The starting design was a 91-residue minibinder that lay with its second and third helices against lipoate--protein ligase from a Desulfurococcaceae archaeon.

Target: MSEALIICDEKKRVGGKIVKVCVKLRDDLVERVMISGDFFVDPAEKFEELLQELSCMRIRKDEVVTVVAELLKKKELEFSGVTTEDILEVLNKILQ

Starting design: QSFLEAIKEILKSEDPEKAFWAAVDVEQAIEIALSEVRKELEEEEEDEELEEEKKELEKLIEELEEIMLELELKIMREFRKKFKKKKKKKQ

Structure prediction before any mutation:
Amino acid sequence: MSEALIICDEKKRVGGKIVKVCVKLRDDLVERVMISGDFFVDPAEKFEELLQELSCMRIRKDEVVTVVAELLKKKELEFSGVTTEDILEVLNKILQ
Amino acid sequence: QSFLEAIKEILKSEDPEKAFWAAVDVEQAIEIALSEVRKELEEEEEDEELEEEKKELEKLIEELEEIMLELELKIMREFRKKFKKKKKKKQ
Repeated sequence: MSEALIICDEKKRVGGKIVKVCVKLRDDLVERVMISGDFFVDPAEKFEELLQELSCMRIRKDEVVTVVAELLKKKELEFSGVTTEDILEVLNKILQ
Repeated sequence: QSFLEAIKEILKSEDPEKAFWAAVDVEQAIEIALSEVRKELEEEEEDEELEEEKKELEKLIEELEEIMLELELKIMREFRKKFKKKKKKKQ
């Protein structure tokens, strides 16, 4: 069994808002995606459910951006300070 | 022992964001150590001491990942509290 790597990156928006993303990757499988920052998201409970769902995954790295995008959409979250696109941009940059 | 001490320091931290990043670093270090133990087990047929070390490192990773999820939640909850405090001052 190969070593897992945890790779993190962030995006800082003009005006000081930050989104941080970490990915736990083993070979070509993403095992965990972690998201945090100084932004607002409503409903907070749905975002916390998303974080729990992202904490245990087995998704190919070439599919995970699409999967996370669909999960974000399904939760019907409203972000303030950052956008869904910001999160996905950082995730994609980690996996390149 | 040193991984356990690092995890104890993470649990004591009053800054959940700093604690989260420290936890990321510690987990990476444990993954590296675990990779080395697994490599030695492939080269040696049986070693009960190495098998026990592997299991302990795997358990530490599981514990640390639970801690990291709680820190993730705490970061977002604490930011939300700060926002509510600001709204009350404006009223």

Helix 2 ran across the target's N-terminus and the strands bearing Ile6, Lys20 and Lys24. Helix 3 followed the target from Arg32 to Phe40 and met the helix bearing Glu48 and Leu51. All structures and effects described here were computed, not measured.

## Glu27 to Lys

Binder Glu27 rested on target Ile6 and formed a salt bridge with target Lys24. The Lys mutant was predicted to bind about as well as the incumbent, the best design so far, which was retained. The binder docked differently, with Lys27 hydrogen-bonded to target Ser36, so the tie did not show that the original site tolerated a positive charge.

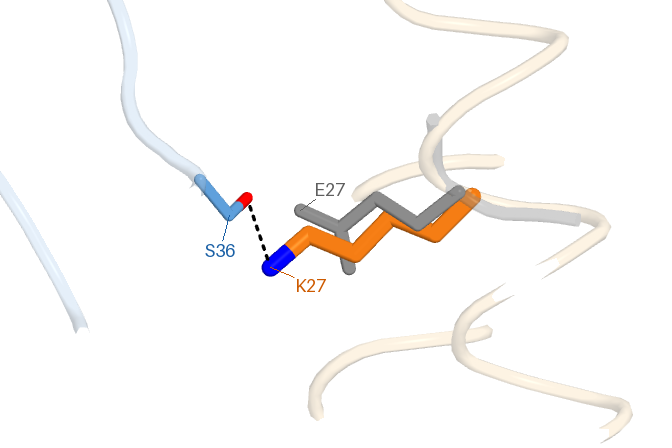
Glu27 to Lys (old side chain gray, new orange) near target Ser36 (blue), with the old binder laid onto the new pose. Each close-up shows one of several predicted models, with close polar atoms joined by dashes; a bond that most other predictions lack is treated as absent in the text.

## Glu17 to Asp

Binder Glu17 paired with target Lys20. Shortening it to Asp lowered predicted affinity, and the mutation was dropped. The salt bridge survived and binder Met68 gained contact with target Met34, so the contacts did not explain the decline.

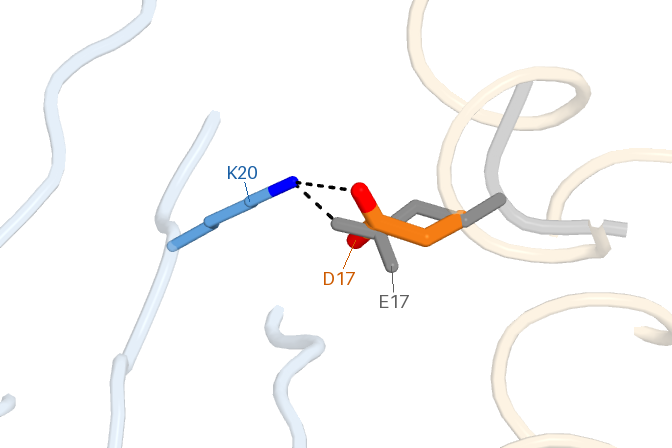
Glu17 to Asp, with target Lys20.

## Ile32 to Arg

Binder Ile32, on helix 2, grazed target Glu3. The computed verdict on Arg was a greatly improved binder, which became the incumbent. Arg32 also only grazed Glu3, and binder Trp21 lost contact with target Lys20. Neither accounted for the gain, although a polar residue may have suited this peripheral position better than a hydrophobic one.

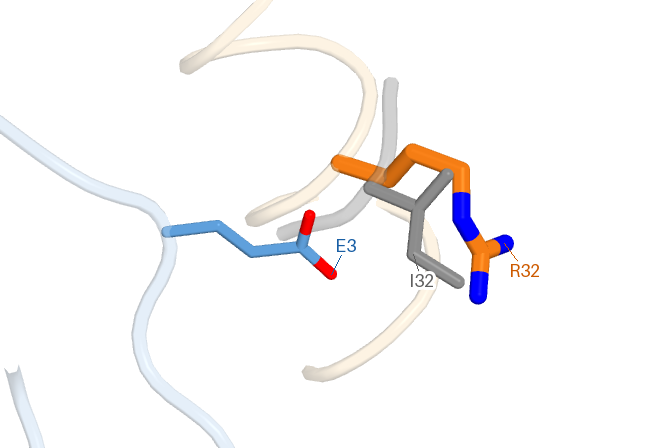
Ile32 to Arg, with target Glu3.

## Phe83 to Tyr

Binder Phe83, on helix 3, lay against target Phe40. With Tyr, predicted binding showed no clear movement, and the incumbent stood. Tyr83 kept the aromatic contact, its hydroxyl apparently adding little.

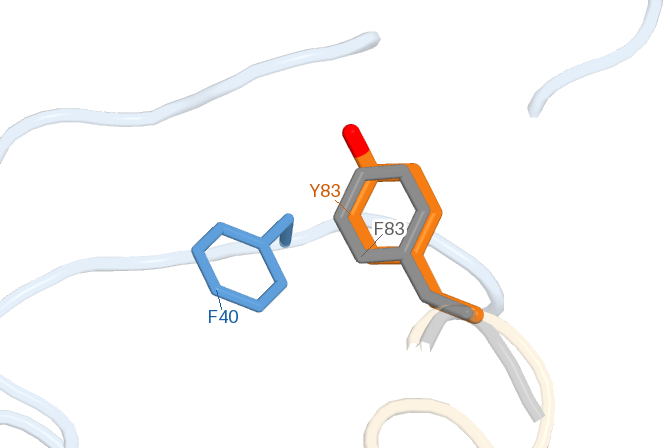
Phe83 to Tyr, with target Phe40.

## Met68 to Arg

Binder Met68 lightly touched target Arg32 and Met34. The Arg mutant was modelled as a far looser binder and was discarded. In an altered pose, Arg68 leaned on Met34 but lay close to target Lys20, suggesting repulsion from this basic part of the target.

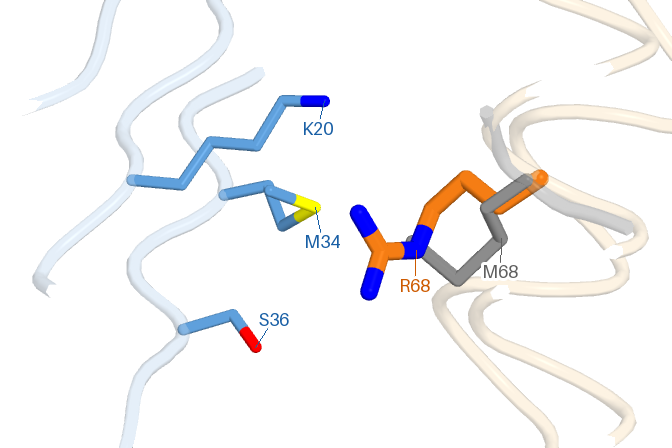
Met68 to Arg, with target Lys20, Met34 and Ser36, the old binder laid onto the new pose.

## Leu69 to Asn

Binder Leu69 sat against Leu51 and Gln52 of the target helix. With Asn in its place, the binder was expected to hold much more loosely, and Leu stayed. Asn69 hydrogen-bonded to target Arg32 instead. Binder Trp21 regained target Lys20, but binder Glu65 lost a backbone hydrogen bond to target Arg32, and binder Met76 left target Gly37. The new contacts evidently could not replace nonpolar packing.

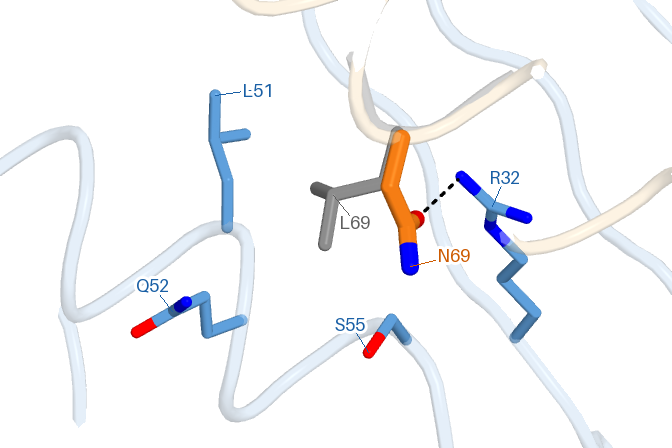
Leu69 to Asn, with target Arg32, Leu51, Gln52 and Ser55.

## Glu31 to Ile

Binder Glu31 contacted target Ala4, hydrogen-bonded to its backbone and formed salt bridges with target Lys24 and Arg26. The Ile mutant was predicted to bind far less tightly and was rejected. No reliable pose emerged, plausibly because a hydrocarbon side chain could supply none of those polar interactions.

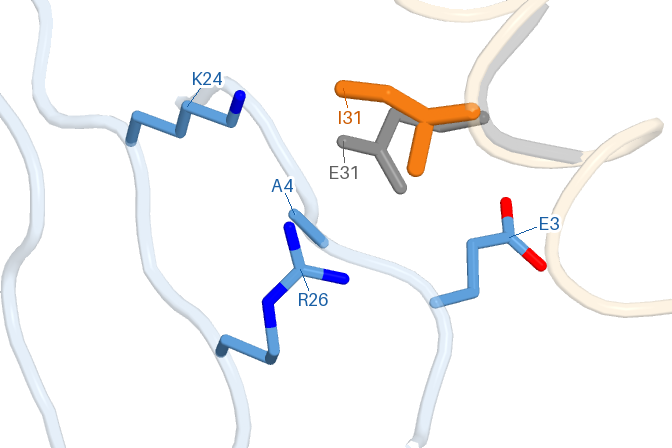
Glu31 to Ile, laid onto the earlier pose, with target Glu3, Ala4, Lys24 and Arg26.

## Glu65 to Leu

Binder Glu65 made a salt bridge with target Lys24 and a backbone hydrogen bond with target Arg32. On mutation to Leu, computed affinity fell steeply, so Glu was kept. The binder could not be placed with confidence, suggesting that this basic patch needed an acidic partner from helix 3 too.

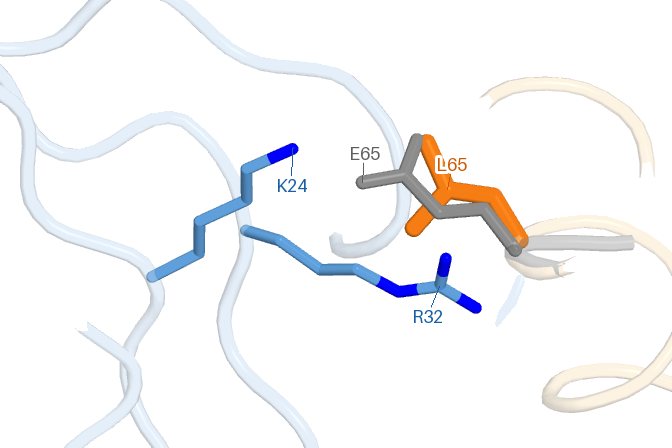
Glu65 to Leu, laid onto the earlier pose, with target Lys24 and Arg32.

## Trp21 to Glu

Binder Trp21 covered target Cys8 and Cys22. The Glu mutant was judged an improved binder in the prediction and became the incumbent, carrying Arg32 forward. Glu21 took over the salt bridge to target Lys20 from binder Glu17. A well-placed charge seemed to be worth more here than a large ring.

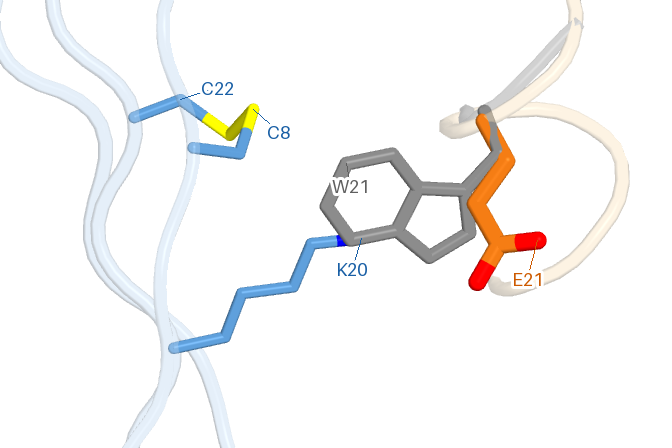
Trp21 to Glu, with target Cys8, Lys20 and Cys22.

## Glu17 to Gln

Binder Glu17 now had no consistent contact with the target. Replacing it with Gln moved predicted binding neither up nor down, and the incumbent remained. Gln17 merely brushed target Lys20. With binder Glu21 serving that lysine, the charge at position 17 was probably dispensable.

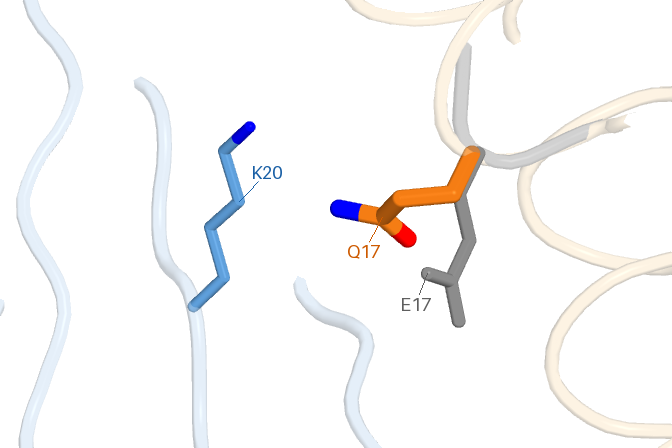
Glu17 to Gln, with target Lys20.

## Leu69 to Phe

Binder Leu69 still lay on target Leu51 and Gln52. The Phe mutant was modelled as about as tight a binder as the incumbent and was not adopted. The ring kept the same partners. Taken with the Asn result, this suggested that hydrophobic bulk mattered more than exact shape.

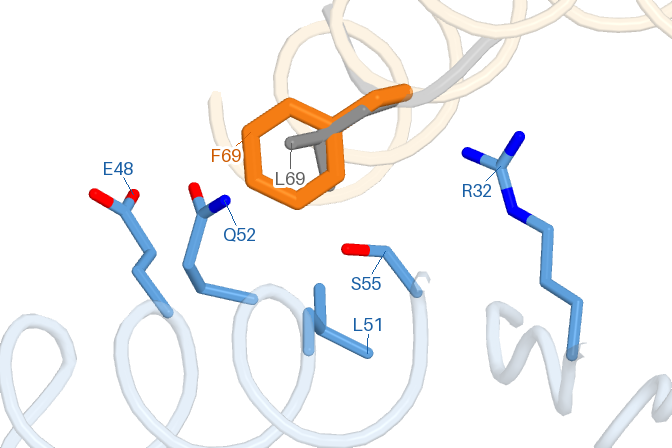
Leu69 to Phe, with target Arg32, Glu48, Leu51, Gln52 and Ser55.

## Leu73 to Ile

Binder Leu73 rested against target Glu48. With Ile there, the binder was expected to bind as before, and Leu was retained. Ile73 made the same contact, so the branching of the side chain appeared unimportant.

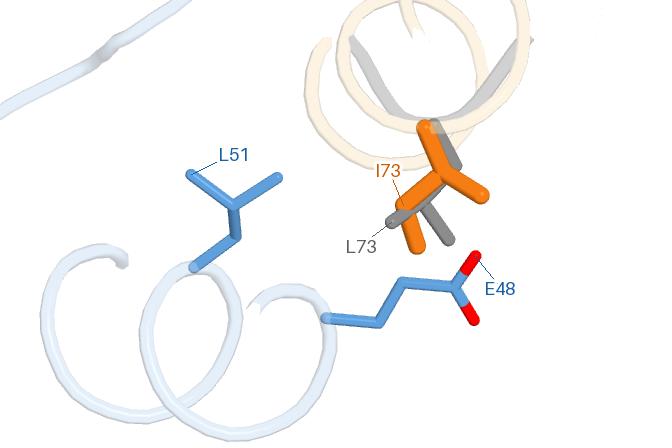
Leu73 to Ile, with target Glu48 and Leu51.

## Arg32 to Glu

Binder Arg32 by now lay against target Glu3. The Glu mutant was predicted to match the incumbent, which stayed. Glu32 kept the contact despite the like charges. This argued against charge attraction as the source of the earlier gain, and was consistent with a benefit from replacing Ile with a long polar residue.

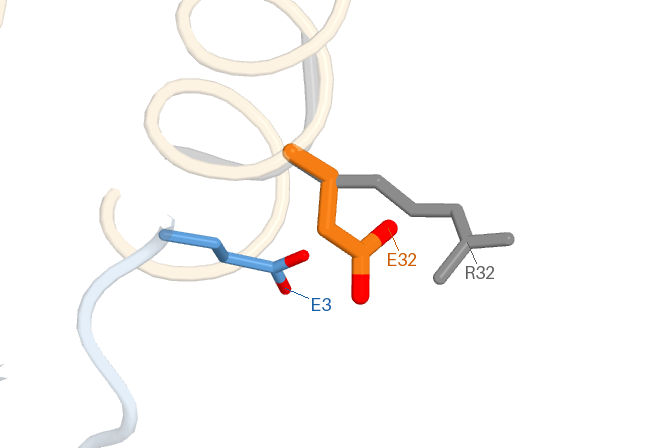
Arg32 to Glu, with target Glu3.

## Phe83 to Tyr, with Glu21 present

Binder Phe83, still on target Phe40, was again changed to Tyr. Computed affinity held steady, and Phe was kept. Tyr83 once more met Phe40, suggesting that either ring served.

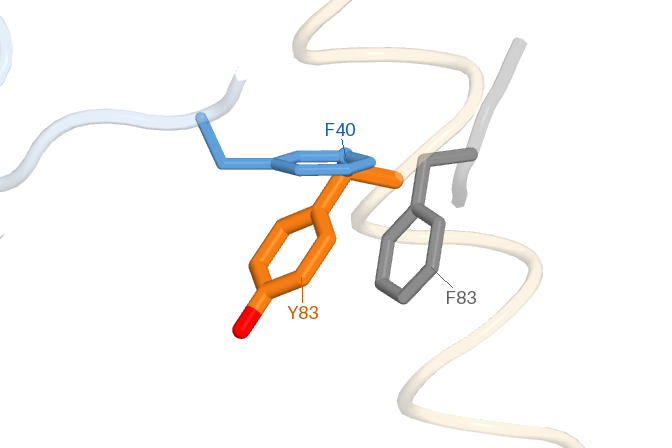
Phe83 to Tyr, with target Phe40.

## Met76 to Pro

Binder Met76 nestled among target Ser36, Gly37, Phe39 and Phe47. The computed verdict on Pro was a severely impaired binder, which was discarded. No dependable pose was found. Proline removed a long nonpolar side chain and probably also distorted helix 3, and these effects could not be separated.

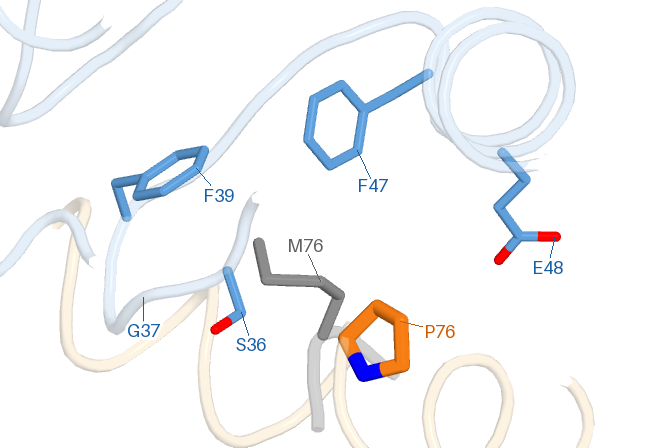
Met76 to Pro, laid onto the earlier pose, with target Ser36, Gly37, Phe39, Phe47 and Glu48.

## Glu72 to Leu

Binder Glu72 paired with target Arg32, touched target Met34 and hydrogen-bonded to the backbone of target Ile35. Predicted binding was essentially level with Leu, and the incumbent stood. Leu72 kept only the Met34 contact, but binder Glu65 now packed against target Arg32 and formed a salt bridge with it, which may have compensated.

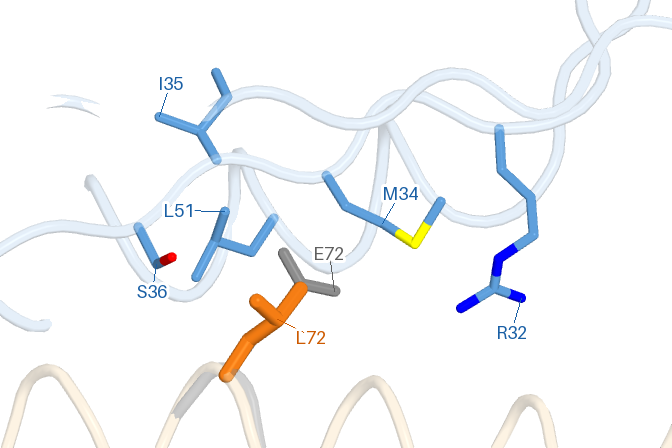
Glu72 to Leu, with target Arg32, Met34, Ile35, Ser36 and Leu51.

## Glu42 to Arg

Binder Glu42, on helix 2, just reached target Met1. The Arg mutant was modelled as an equally tight binder and was not taken forward. Its contact was just as faint, so charge probably mattered little at this edge.

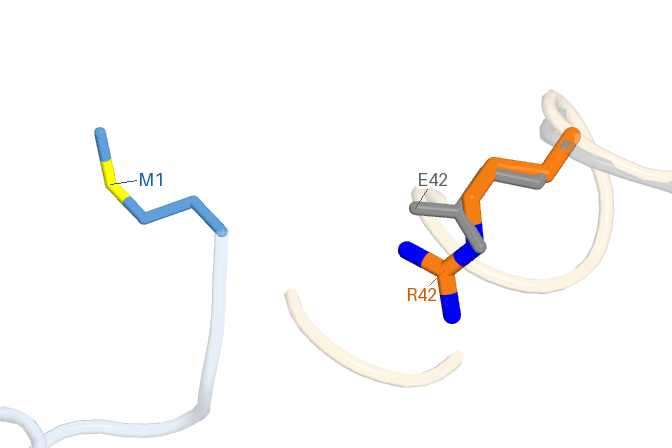
Glu42 to Arg, with target Met1.

## Glu31 to Asp

Binder Glu31 still linked target Ala4, Lys24 and Arg26. With Asp, the binder was expected to hold more loosely, and Glu was kept. Asp31 retained Ala4 and Arg26 but lost Lys24. Binder Gln28 gave up hydrogen bonds to target Glu3 and the Ala4 backbone, and shifted its packing from target Leu5 to Ile6, while binder Arg32 gained a salt bridge with target Glu3. Asp was probably too short to sustain the network, though less disruptive than Ile.

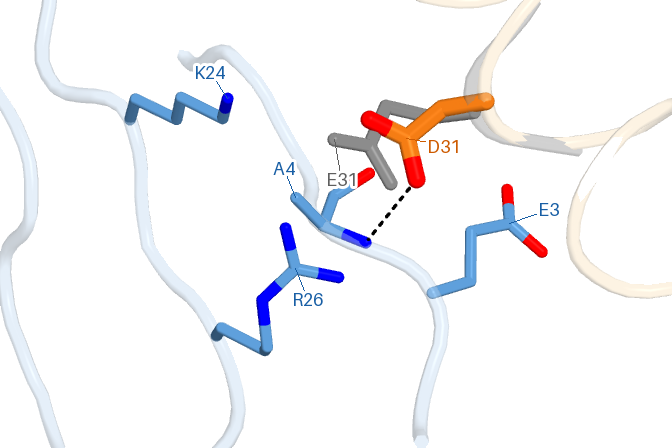
Glu31 to Asp, with target Glu3, Ala4, Lys24 and Arg26.

## Final design and the target's preferences

The best design combined Ile32 to Arg with Trp21 to Glu. It had a confidently modelled interface and was predicted to bind far better than the start.

Final design: QSFLEAIKEILKSEDPEKAFEAAVDVEQAIERALSEVRKELEEEEEDEELEEEKKELEKLIEELEEIMLELELKIMREFRKKFKKKKKKKQ

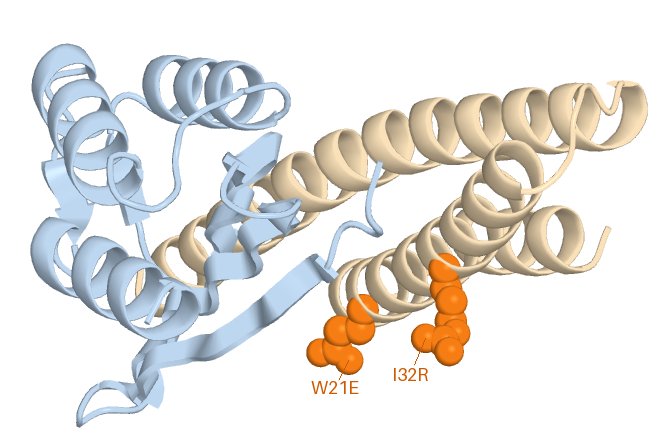
The final complex, with the target pale blue, the binder pale orange and the mutated side chains as orange spheres.

The predictions favored acids facing the target's basic residues: binder Glu31 for Lys24 and Arg26, Glu65 for Lys24, and Glu21 for Lys20. Along helix 3 they favored Leu or Phe at binder position 69, against target Leu51, and retention of Met76 beside target Phe39 and Phe47. Position 83 accepted Phe or Tyr, 73 Leu or Ile, and 72 Glu or Leu. Position 32 did well with a long polar residue of either charge, and 42 tolerated charge reversal. Binder Phe20, Val24, Gln28, Arg77, Phe79 and Arg80 also lined the interface but were untested.

The predictions disfavored hydrophobic replacements for Glu31 or Glu65, shortening Glu31 (or Glu17, while it paired with target Lys20), Arg at binder position 68, a small polar residue at 69, and proline at 76.